# Designing a minibinder against a Sinorhizobium fredii cysteine synthase

This site on a putative cysteine synthase from Sinorhizobium fredii posed a mixed chemical problem. Exposed hydrophobic side chains lay between a charged helical surface and loops containing proline and glycine, so a binder had to cover nonpolar surface without leaving buried polar groups unpaired. The structures were computed, and every change in binding was likewise a prediction rather than a measurement.

Target sequence: MLHTTVTQLIGQTPVMSIDVPGRNATLVLKIEKNNPGGSMKDRMARSMVIAALQDGRLPPGGTIVESSSGNTGTGLALAALEFGLRFIAVVDHHAAPDKIRMMRALGAEIRYVEGDFREDEVAVVERQRLAAQLGAQLPGALFMNQSDNPANPEGYTGLVDELVAQLPDGIDAFVGCVGTGGSMTGISQRLKRNNPAVRTIAVEPAGSIVFGKPGHPYYQSGTGTPAGDEVGKVLDYGCIDEGVQVTDTQAFETARYIARRKGLLVGGSTGGAIYKALEFIGAGKLTGTVVTTVADGGEKYLGTIFDEEWMAKRRLLDPAIAAQLDGWLFGKARAA

Starting minibinder, 116 residues: SPEELFRQAYKYLLMGRFEEALKRLEEVVKENPDHPRALYNIALVHFWQGNTEKSIETFERAIEVDPSNVLYWGWLAFLLYRTGRPEEARKVLEEGLQRFPESERLKELLERLKKE

Here is the predicted structure of the unmutated complex.
């Protein structure tokens, strides 16, 4: 199909399979890094903006506001550019300079919260407070409020429709990362509507509080709910069969493994989801067609996950992870 | 029913399936050609598909059918301005401000036009 706008290029992403011989399972990767903004968040960003324009909450030439310097911010910057809106991204001083530059290249206005925040302080609360304030006080502005916006999970229903068309023999399980809960909720609800027996497994970083575990710092970005933040109100726990944690080492070593074994550069949260999917397959807990998403690409993590020195300094390297993955995939160490 | 068609169109919009959404909205207009809500959504879909001239024409018709919705005036002026028709945008904004003198959005759009 010949499209005329960049936002029409969102979605219709390919799938790729990884056979798991001897386990009666196939791991299917939905390649969401192929979206024009580089992540699955393009879907929810478009959805939230369209909903607000359609129902009149957001006027022509208006301003969208959000607390994000990551994939949501990039998706909203793209949507704002395409729909003729201003975008104010509320960030703190910990935001990565390249992420800020990307949003600015797409026309975003950057607003910093004032004050010095340690990494263990609740800067996210202050960013969200400022975003809400700007949305309420600036004429023609609206805080998108992704963690409490029903258009967030609704933005992922098309992803499931694509999966059903791409996998006509059916889907037995979905293993997905949980951040705000938008994608986990939207995908899981739609899958269960199509097939109530589908297994849905939510993966969070170790140190995330989504499933009631104690909070501590973690390096995985774009996923989890850290201590001091609230779990997203869009998260529907009722559509999740199991919540599990994945360590930074497990997630990042798996991302590195998939790059070397499959030539696919995936982000850290994807590494975590793949690790848990393979662990469940290896334990015989999941069989058949097991789907996860490649939520973003590893190209964003070349200076971190894929930098040996960065990993070593943080004690994140563990060669046993590759051997463990080999055991689950092949039932023995792969010969290369 | 028109409400079912709008619900279907809305779901397609959120998926970015603009052609399917437009098909449902056009069915509403087929039964009621002067339906302002359907005209508004059709105009938006044309804009989102990059069909700006069709969007302008449809907003003009939406205003003709229901001049009481300030959003139609704002959209029309905004699109005229973006397509290099500032005199037409100014006339739309001035007429809109006579009807909606408290509209901050129309005032802001008029100020943007003056700064060009």
């Amino acid at each position: 199909m010949l499209h005329t706008t960049v936002t029409q290029l969102i979605g219709q992403t390919p799938v790729m399979s990884i056979d798991v011989p001897g386990r009666n399972a196939t791991l299917v990767l939905k390649i969401e890094k192929n979206n024009p903004g580089g992540s699955m968040k393009d879907r929810m960003a478009r959805s939230m903006v369209i909903a607000a324009l359609q129902d009149g909450r957001l006027p022509p030439g208006g301003t969208i506001v959000e607390s994000s310097s990551g994939n949501t911010g990039t998706g909203l910057a793209l949507a704002a550019l395409e729909f003729g809106l201003r975008f104010i991204a509320v960030v703190d001083h910990h935001a990565a300079p390249d992420k800020i530059r990307m949003m600015r290249a797409l026309g975003a206005e950057i607003r910093y919260v004032e004050g010095d925040f340690r990494e263990d302080e609740v800067a996210v609360v202050e960013r969200q407070r400022l975003a809400a304030q700007l949305g309420a006080q600036l004429p023609g502005a609206l805080f998108m409020n992704q963690s409490d916006n029903p258009a967030n999970p609704e933005g992922y229903t098309g992803l499931v429709d694509e999966l059903v068309a791409q996998l006509p023999d059916g889907i037995d399980a979905f293993v997905g990362c949980v951040g705000t809960g938008g994608s986990m909720t939207g995908i899981s609800q739609r899958l269960k509507r199509n097939n109530p027996a589908v297994r849905t497994i939510a993966v969070e970083p170790a140190g995330s509080i989504v499933f009631g575990k104690p909070g501590h710092p973690y390096y995985q970005s774009g996923t989890g709910t850290p201590a001091g933040d609230e779990v997203g109100k869009v998260l529907d726990y009722g559509c999740i069969d199991e919540g599990v944690q994945v360590t930074d080492t497990q997630a990042f070593e798996t991302a590195r493994y998939i790059a070397r074994r499959k030539g696919l550069l995936v982000g850290g949260s994807t590494g975590g989801a793949i690790y848990k999917a393979l662990e469940f397959i290896g334990a015989g807990k999941l069989t058949g067609t097991v789907v996860t998403t490649v939520a973003d690409g590893g190209e964003k993590y070349l200076g971190t996950i894929f930098d040996e020195e960065w990993m070593a300094k943080r004690r994140l390297l563990d060669p046993a992870i590759a051997a463990q993955l080999d055991g689950w995939l092949f039932g023995k160490a792969r010969a290369a | 029913s028109p409400e079912e068609l709008f619900r279907q169109a809305y779901k397609y919009l959120l998926m970015g399936r603009f052609e399917e959404a437009l098909k449902r909205l056009e069915e509403v207009v087929k039964e009621n050609p002067d339906h302002p809500r359907a005209l508004y959504n059709i105009a938006l879909v044309h804009f989102w598909q990059g069909n700006t001239e069709k969007s302008i024409e449809t907003f003009e018709r939406a205003i003709e059918v229901d001049p009481s919705n300030v959003l139609y005036w704002g959209w029309l002026a905004f699109l005229l301005y973006r397509t290099g028709r500032p005199e037409e945008a100014r006339k739309v904004l001035e007429e809109g401000l006579q009807r909606f003198p408290e509209s901050e959005r129309l005032k802001e759009l008029l100020e943007r036009l003056k700064k060009e």

Each mutant was made from the best design so far and compared with it. All mutations were in the binder.

## The hydrophobic patch and neighboring loop

The first mutant combined L44->F in helix 3 with G74->A in helix 5, and was predicted to be tolerated, with no real change. L44 had only grazed target L53 and Q54, whereas the larger phenylalanine packed against both. The added methyl group of A74 similarly firmed up a marginal contact with target P60. The extra packing brought no evident benefit, and the starting design stayed in place.

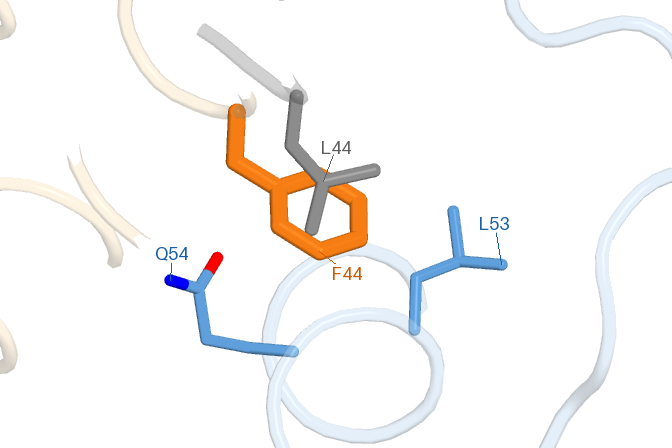
L44->F beside target L53 and Q54, with the old side chain in gray, the new one in orange and target residues in blue. Each close-up shows one of several predicted models, with close polar atoms joined by dashes; some don't hold up in repeat predictions, and the text doesn't count them.

Pairing G74->A with R112->Y in helix 7 was also predicted to be neutral. A74 again rested on target P60. R112 had donated a hydrogen bond to the backbone of target G61, but tyrosine found no lasting partner. A gain may have offset a loss, or neither may have mattered much. The pair was not kept.

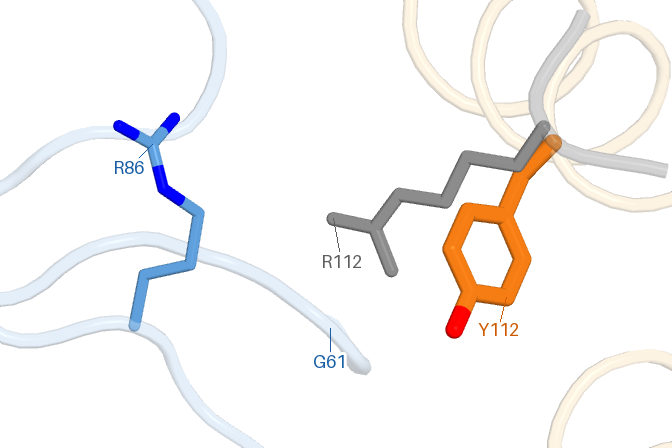
R112->Y with target G61 and R86.

F47->Y in helix 3, together with G74->A, was predicted to be slightly advantageous. A74 made the same contact with target P60, while Y47 lost the packing that phenylalanine had made against target F83. Binder Y40 also came to lie against target Q54. Alanine generally stabilizes a helix better than glycine, which may have helped, but neither mutation was tested alone. This mutant became the best design so far.

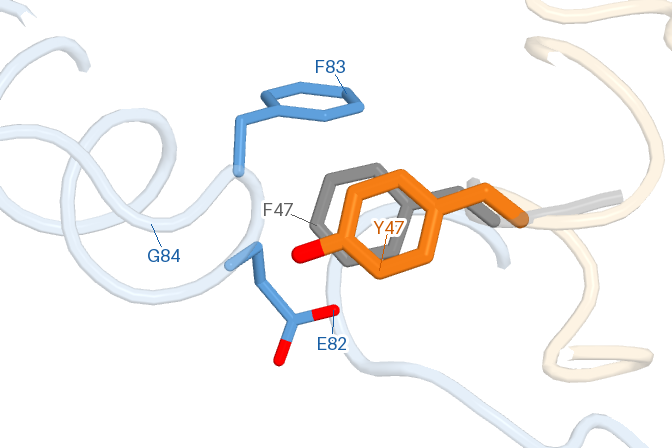
F47->Y with target E82, F83 and G84.

## Around target Q54 and F83

On its own, N41->D in helix 3 was predicted to be tolerated without benefit. Asparagine had packed against target Q54, and aspartate added a hydrogen bond to that contact. Elsewhere, binder E108 reached target P139, but binder R17 lost its salt bridge to target D161 and binder R105 left target P59. These changes may have balanced out, and N41 was retained.

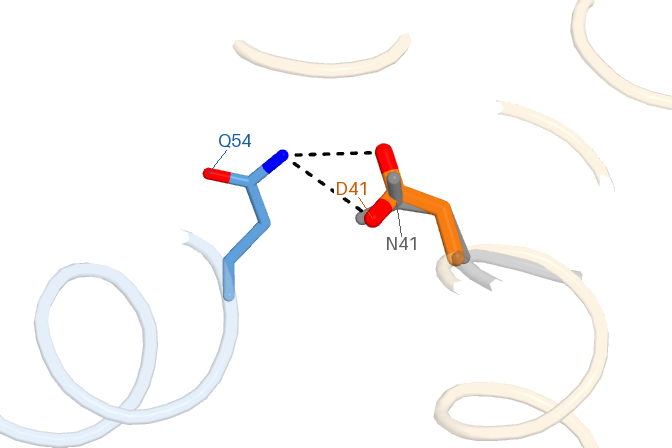
N41->D with target Q54.

The next mutant carried Y10->W in helix 1 and the reversion Y47->F, a combination predicted to be damaging. Both tyrosine and tryptophan at position 10 lay against target Q54, and neither residue at position 47 held a steady contact. The contacts therefore did not explain the loss. The mutant was discarded.

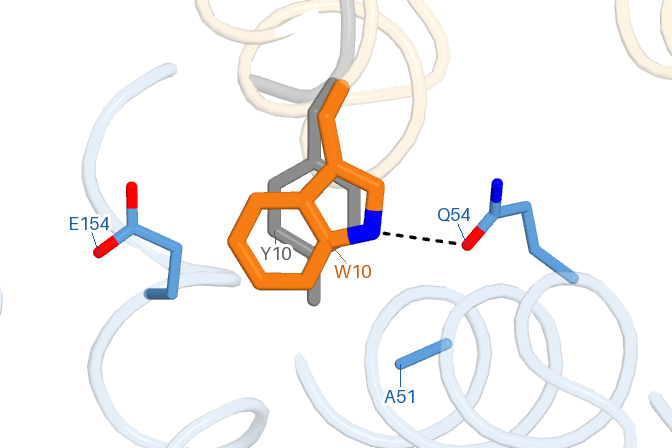
Y10->W with target A51, Q54 and E154.

When Y47->F came with R61->E in helix 4 and R90->E in helix 6, the set was predicted to be tolerated, leaving the best design so far unchanged. This time F47 regained its packing against target F83. Positions 61 and 90 had no stable contact with either charge. The neutral result suggested that the bulkier W10 had been the problem in the previous mutant, without proving it.

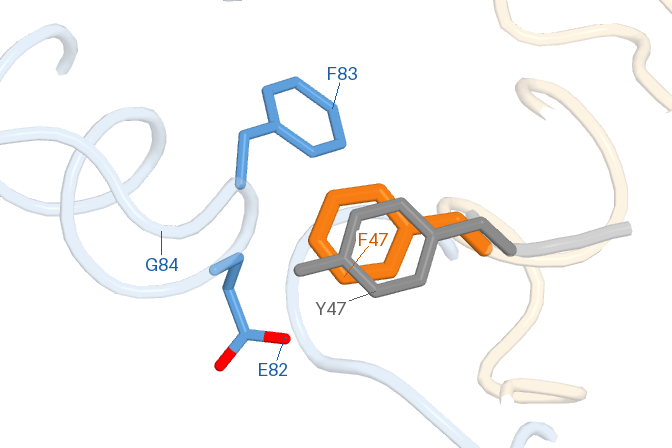
Y47->F with target E82, F83 and G84.

The single mutation W48->V in helix 3 was predicted to be advantageous. Tryptophan had covered target I50, L53 and F83. Valine kept I50 and F83, while nearby binder L44 settled onto target L53 and Q54. The large indole may have crowded this patch, so that a smaller hydrophobic group let the helix seat better. The gain came even though binder R17 drew near the like charge of target R190, and V48 was carried forward.

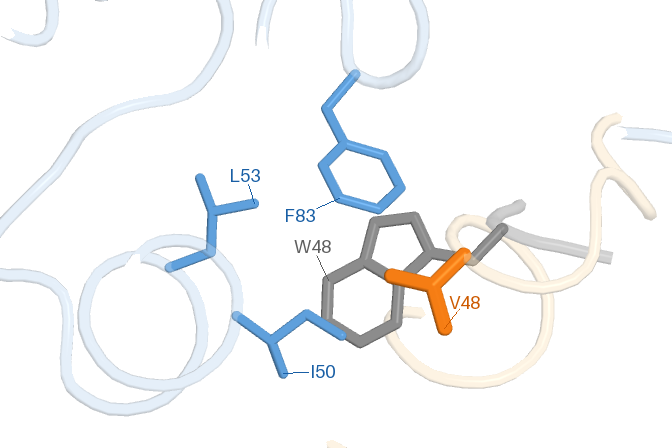
W48->V with target I50, L53 and F83.

## Helix 1 and the charged surface

M15->R in helix 1, with R37->E and Q49->E in helix 3, was predicted to make little difference. Methionine had packed against target T157 and G158, with a backbone hydrogen bond to target R46. Arginine kept that bond and the G158 contact, hydrogen-bonded to T157 and formed a salt bridge with target D161. However, it sat near the positive target R190, and binder R17 lost its own bridge to D161, so one arginine may simply have replaced another. E37 only brushed target Q54, and E49 preserved a backbone hydrogen bond to target T4. The mutant was not adopted.

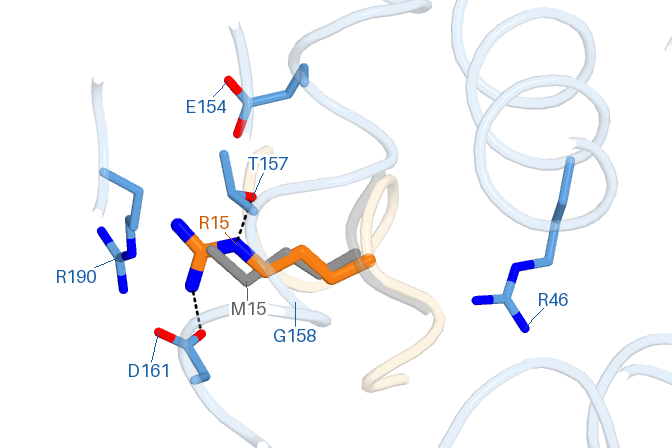
M15->R with target R46, E154, T157, G158, D161 and R190.

Combining M15->R with L109->Y in helix 7 was predicted to be tolerated but no better. R15 now bridged to both target E154 and D161. Where L109 had hardly reached target P60, tyrosine packed against it and hydrogen-bonded to its backbone. Possibly offsetting these gains, binder R112 lost its bond to target G61 and binder F78 lost contact with target G84. The best design so far stood.

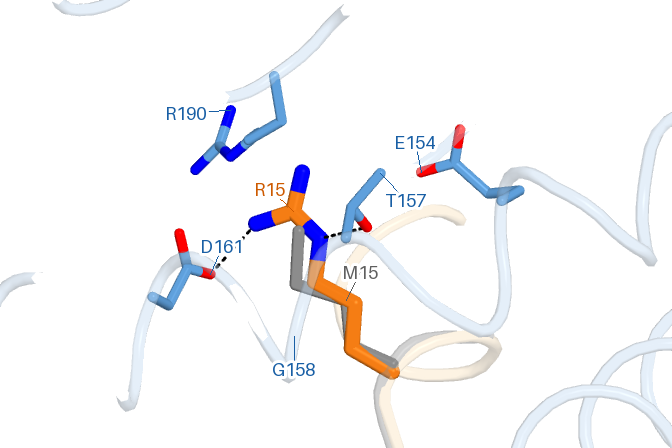
M15->R with target E154, T157, G158, D161 and R190.

L14->Y in helix 1, with the reversions Y47->F and V48->W, was predicted to be probably damaging. Leucine had nestled among target S47, I50, A51, A151 and E154. Tyrosine kept only I50 and A51 and added a hydrogen bond to target Q54, suggesting a poorer fit for the ring. F47 still touched target F83 but lacked the hydrogen bond that Y47 had by then formed to its backbone. W48 reached target L53, which binder L44 lost. Blame could not be assigned to one mutation, and all were dropped.

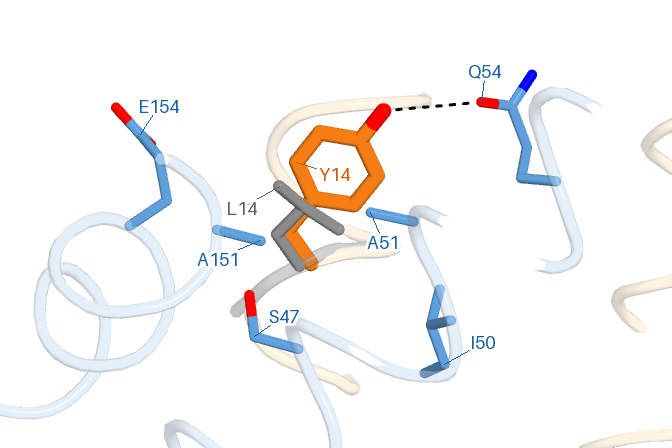
L14->Y with target S47, I50, A51, Q54, A151 and E154.

For M15->R with Y47->F, the prediction was slightly advantageous. R15 retained methionine's contacts and added salt bridges to target E154 and D161, plus a hydrogen bond to target T157. It lay near target R190, but binder R17 no longer did. F47 kept its packing against target F83 while giving up the hydrogen bond. Arginine's long chain and charged tip plausibly suited this acidic surface, although its earlier neutral results implied that any benefit was small or depended on context. Both mutations entered the best design so far.

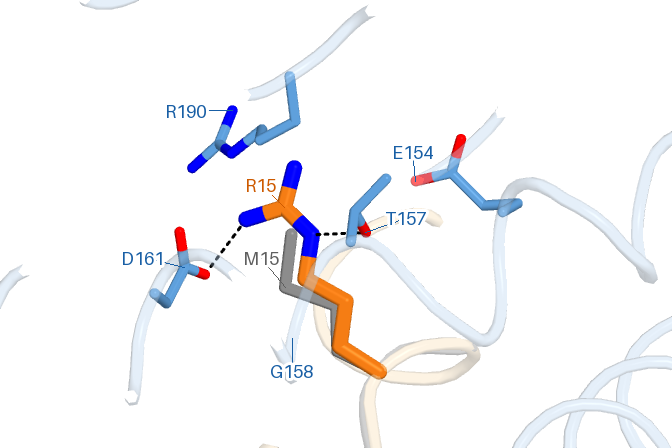
M15->R beside target E154, T157, G158, D161 and R190.

## The charged surface and hydrophobic patch together

The reversions R15->M and V48->W, accompanied by T58->L in helix 4, were predicted to be damaging. Methionine gave up the salt bridges to target E154 and D161 and the hydrogen bond to target T157. Binder K11 also lost its bridge to E154. W48 added contact with target L53, while position 58 had no steady contact before or after. Lost charge pairing and renewed crowding were both plausible causes, and the mutant was set aside.

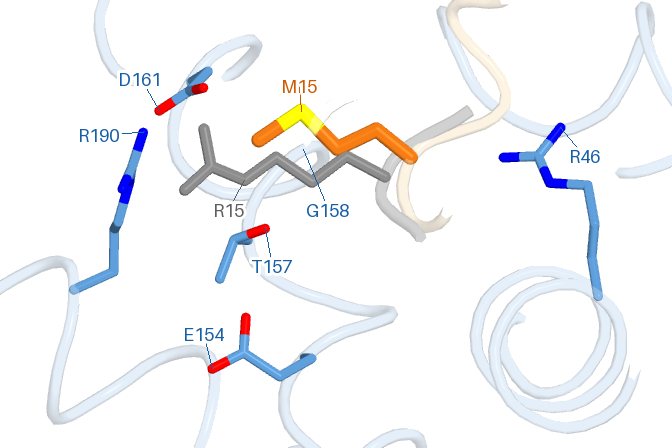
R15->M with target R46, E154, T157, G158, D161 and R190.

With F78->Y in helix 5 as their partner, R15->M and V48->W were again predicted to be damaging. The reversions changed their own contacts as before, and binder L13 came away from target I50. Y78 stayed against target P60 and G61 and exchanged packing on target G84 for a hydrogen bond to its backbone. That bond did not rescue the combination, which was not kept.

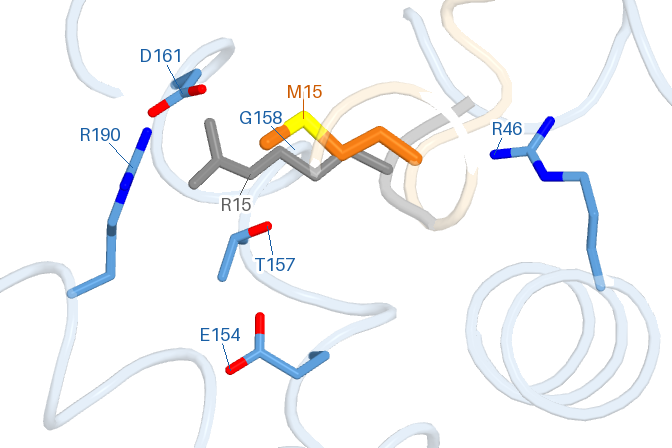
R15->M beside target R46, E154, T157, G158, D161 and R190.

A mutant with R15->M, L44->I and V48->W was predicted to be severely damaging. Beyond the same changes at positions 15 and 48, isoleucine lost the packing that L44 had made against target L53 and Q54. Isoleucine branches closer to the backbone than leucine or the previously tolerated phenylalanine, and may have fitted poorly here. This made it a likely contributor to the larger loss, though it was never tested alone. The mutant was rejected.

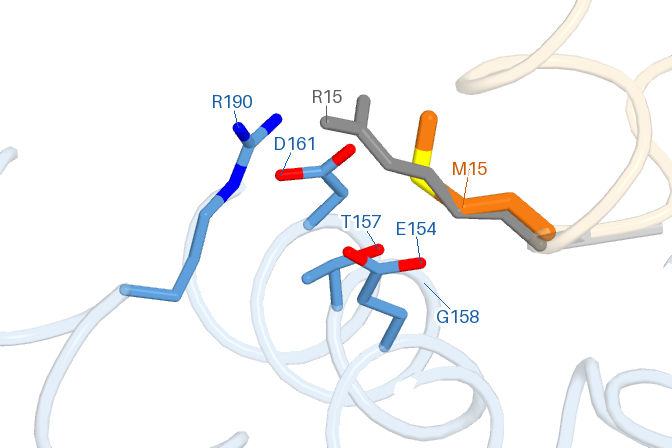
R15->M with target E154, T157, G158, D161 and R190.

K11->R in helix 1 plus V48->F was predicted to be slightly advantageous. Lysine had packed against target E154 and formed a salt bridge with it, whereas arginine scarcely reached it. F48 kept target I50 and F83 and took over target L53 from binder L44. Binder Y40 traded packing on target Q54 for a hydrogen bond to its backbone. Phenylalanine may have spanned the patch without tryptophan's bulk, but its effect could not be separated from that of R11. Both were carried forward.

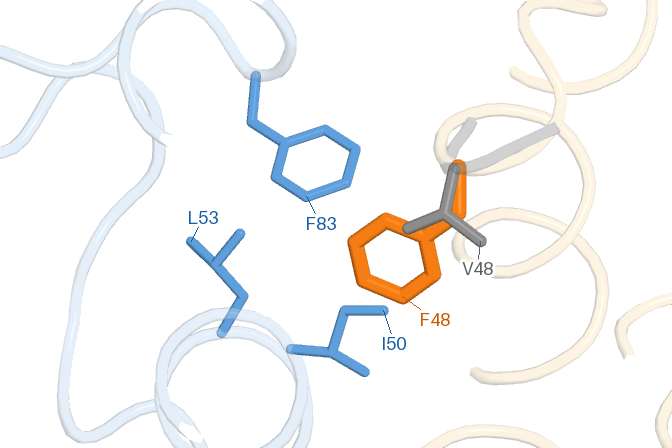
V48->F with target I50, L53 and F83.

## The rim of the interface

L13->M in helix 1 and E19->D in helix 2 were predicted to be tolerated, with no gain. Methionine, like leucine, only skimmed target I50 and Q54, and neither acid at position 19 engaged the target steadily. The result fitted conservative changes at peripheral positions, and neither was retained.

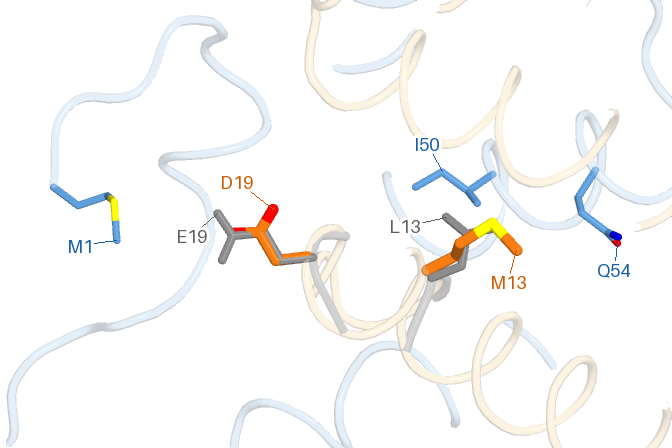
L13->M and E19->D with target M1, I50 and Q54.

Together, R7->E in helix 1, F78->W in helix 5 and G96->A in helix 6 were predicted to be neutral. Tryptophan covered target P60, G61 and G84 just as phenylalanine had, so the larger ring found no new partner. Positions 7 and 96 remained without stable contacts, and binder R112 lost its bond to target G61. The best design so far was unchanged.

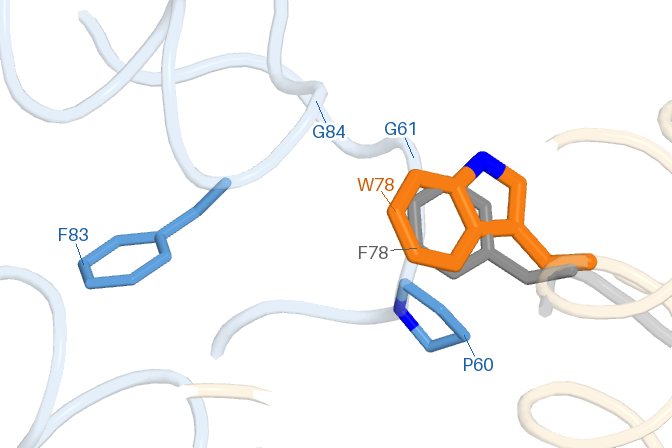
F78->W with target P60, G61, F83 and G84.

R112->W alone was predicted to be tolerated, without improvement. Tryptophan lost the hydrogen bond to the backbone of target G61 and made no lasting contact in its place. Binder Q49 and R82 also lost hydrogen bonds, to target T4 and E82 respectively, suggesting that these rim bonds contributed little. R112 was retained.

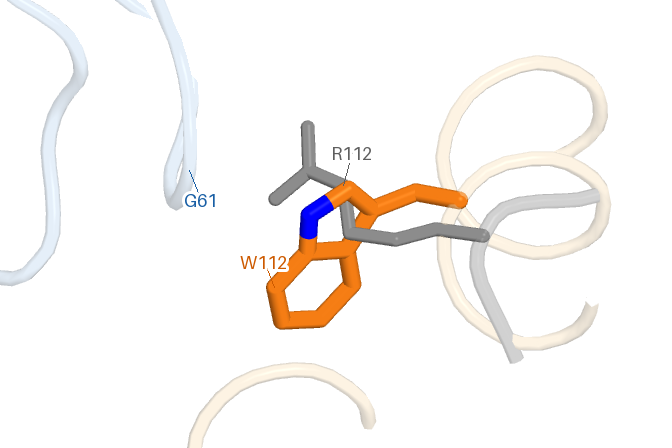
R112->W with target G61.

## The whole interface

The best design overall was the mutant that introduced K11->R and V48->F. It differed from the start by K11->R, M15->R, W48->F and G74->A, which together were predicted to be strongly advantageous, and its interface was modelled with confidence.

Final sequence: SPEELFRQAYRYLLRGRFEEALKRLEEVVKENPDHPRALYNIALVHFFQGNTEKSIETFERAIEVDPSNVLYWAWLAFLLYRTGRPEEARKVLEEGLQRFPESERLKELLERLKKE

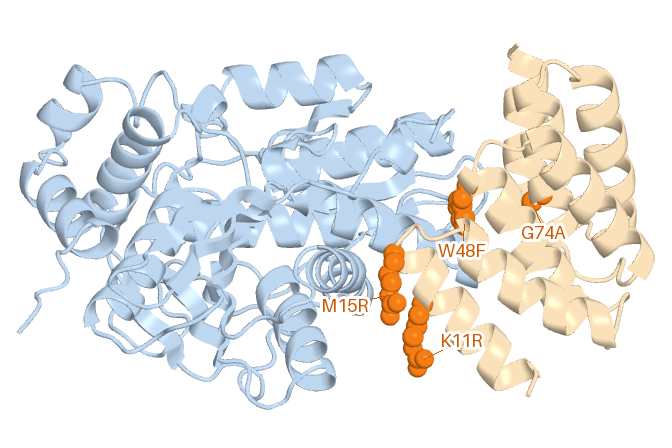
The final complex, with the target in pale blue, the binder in pale orange and side chains that differ from the start as orange spheres.

The predictions favored a binder with a well-fitted hydrophobic center. Binder L14, F18, L44, F47, F48 and W75 covered the surface around target I50, L53, Q54 and F83. Position 48 did best with a nonpolar side chain smaller than tryptophan, while position 47 accepted phenylalanine or tyrosine. Binder A74 and an aromatic residue at position 78 lay against the loop at target P60.

Around that center, the favored design placed binder R15 and R17 toward the acidic surface at target D161, with binder Y40 and N41 hydrogen-bonding to target Q54. Changes at the rim offered little. The predictions argued against tryptophan at binder position 48 and, less directly because they came with other mutations, against isoleucine at 44, tryptophan at 10 and possibly tyrosine at 14.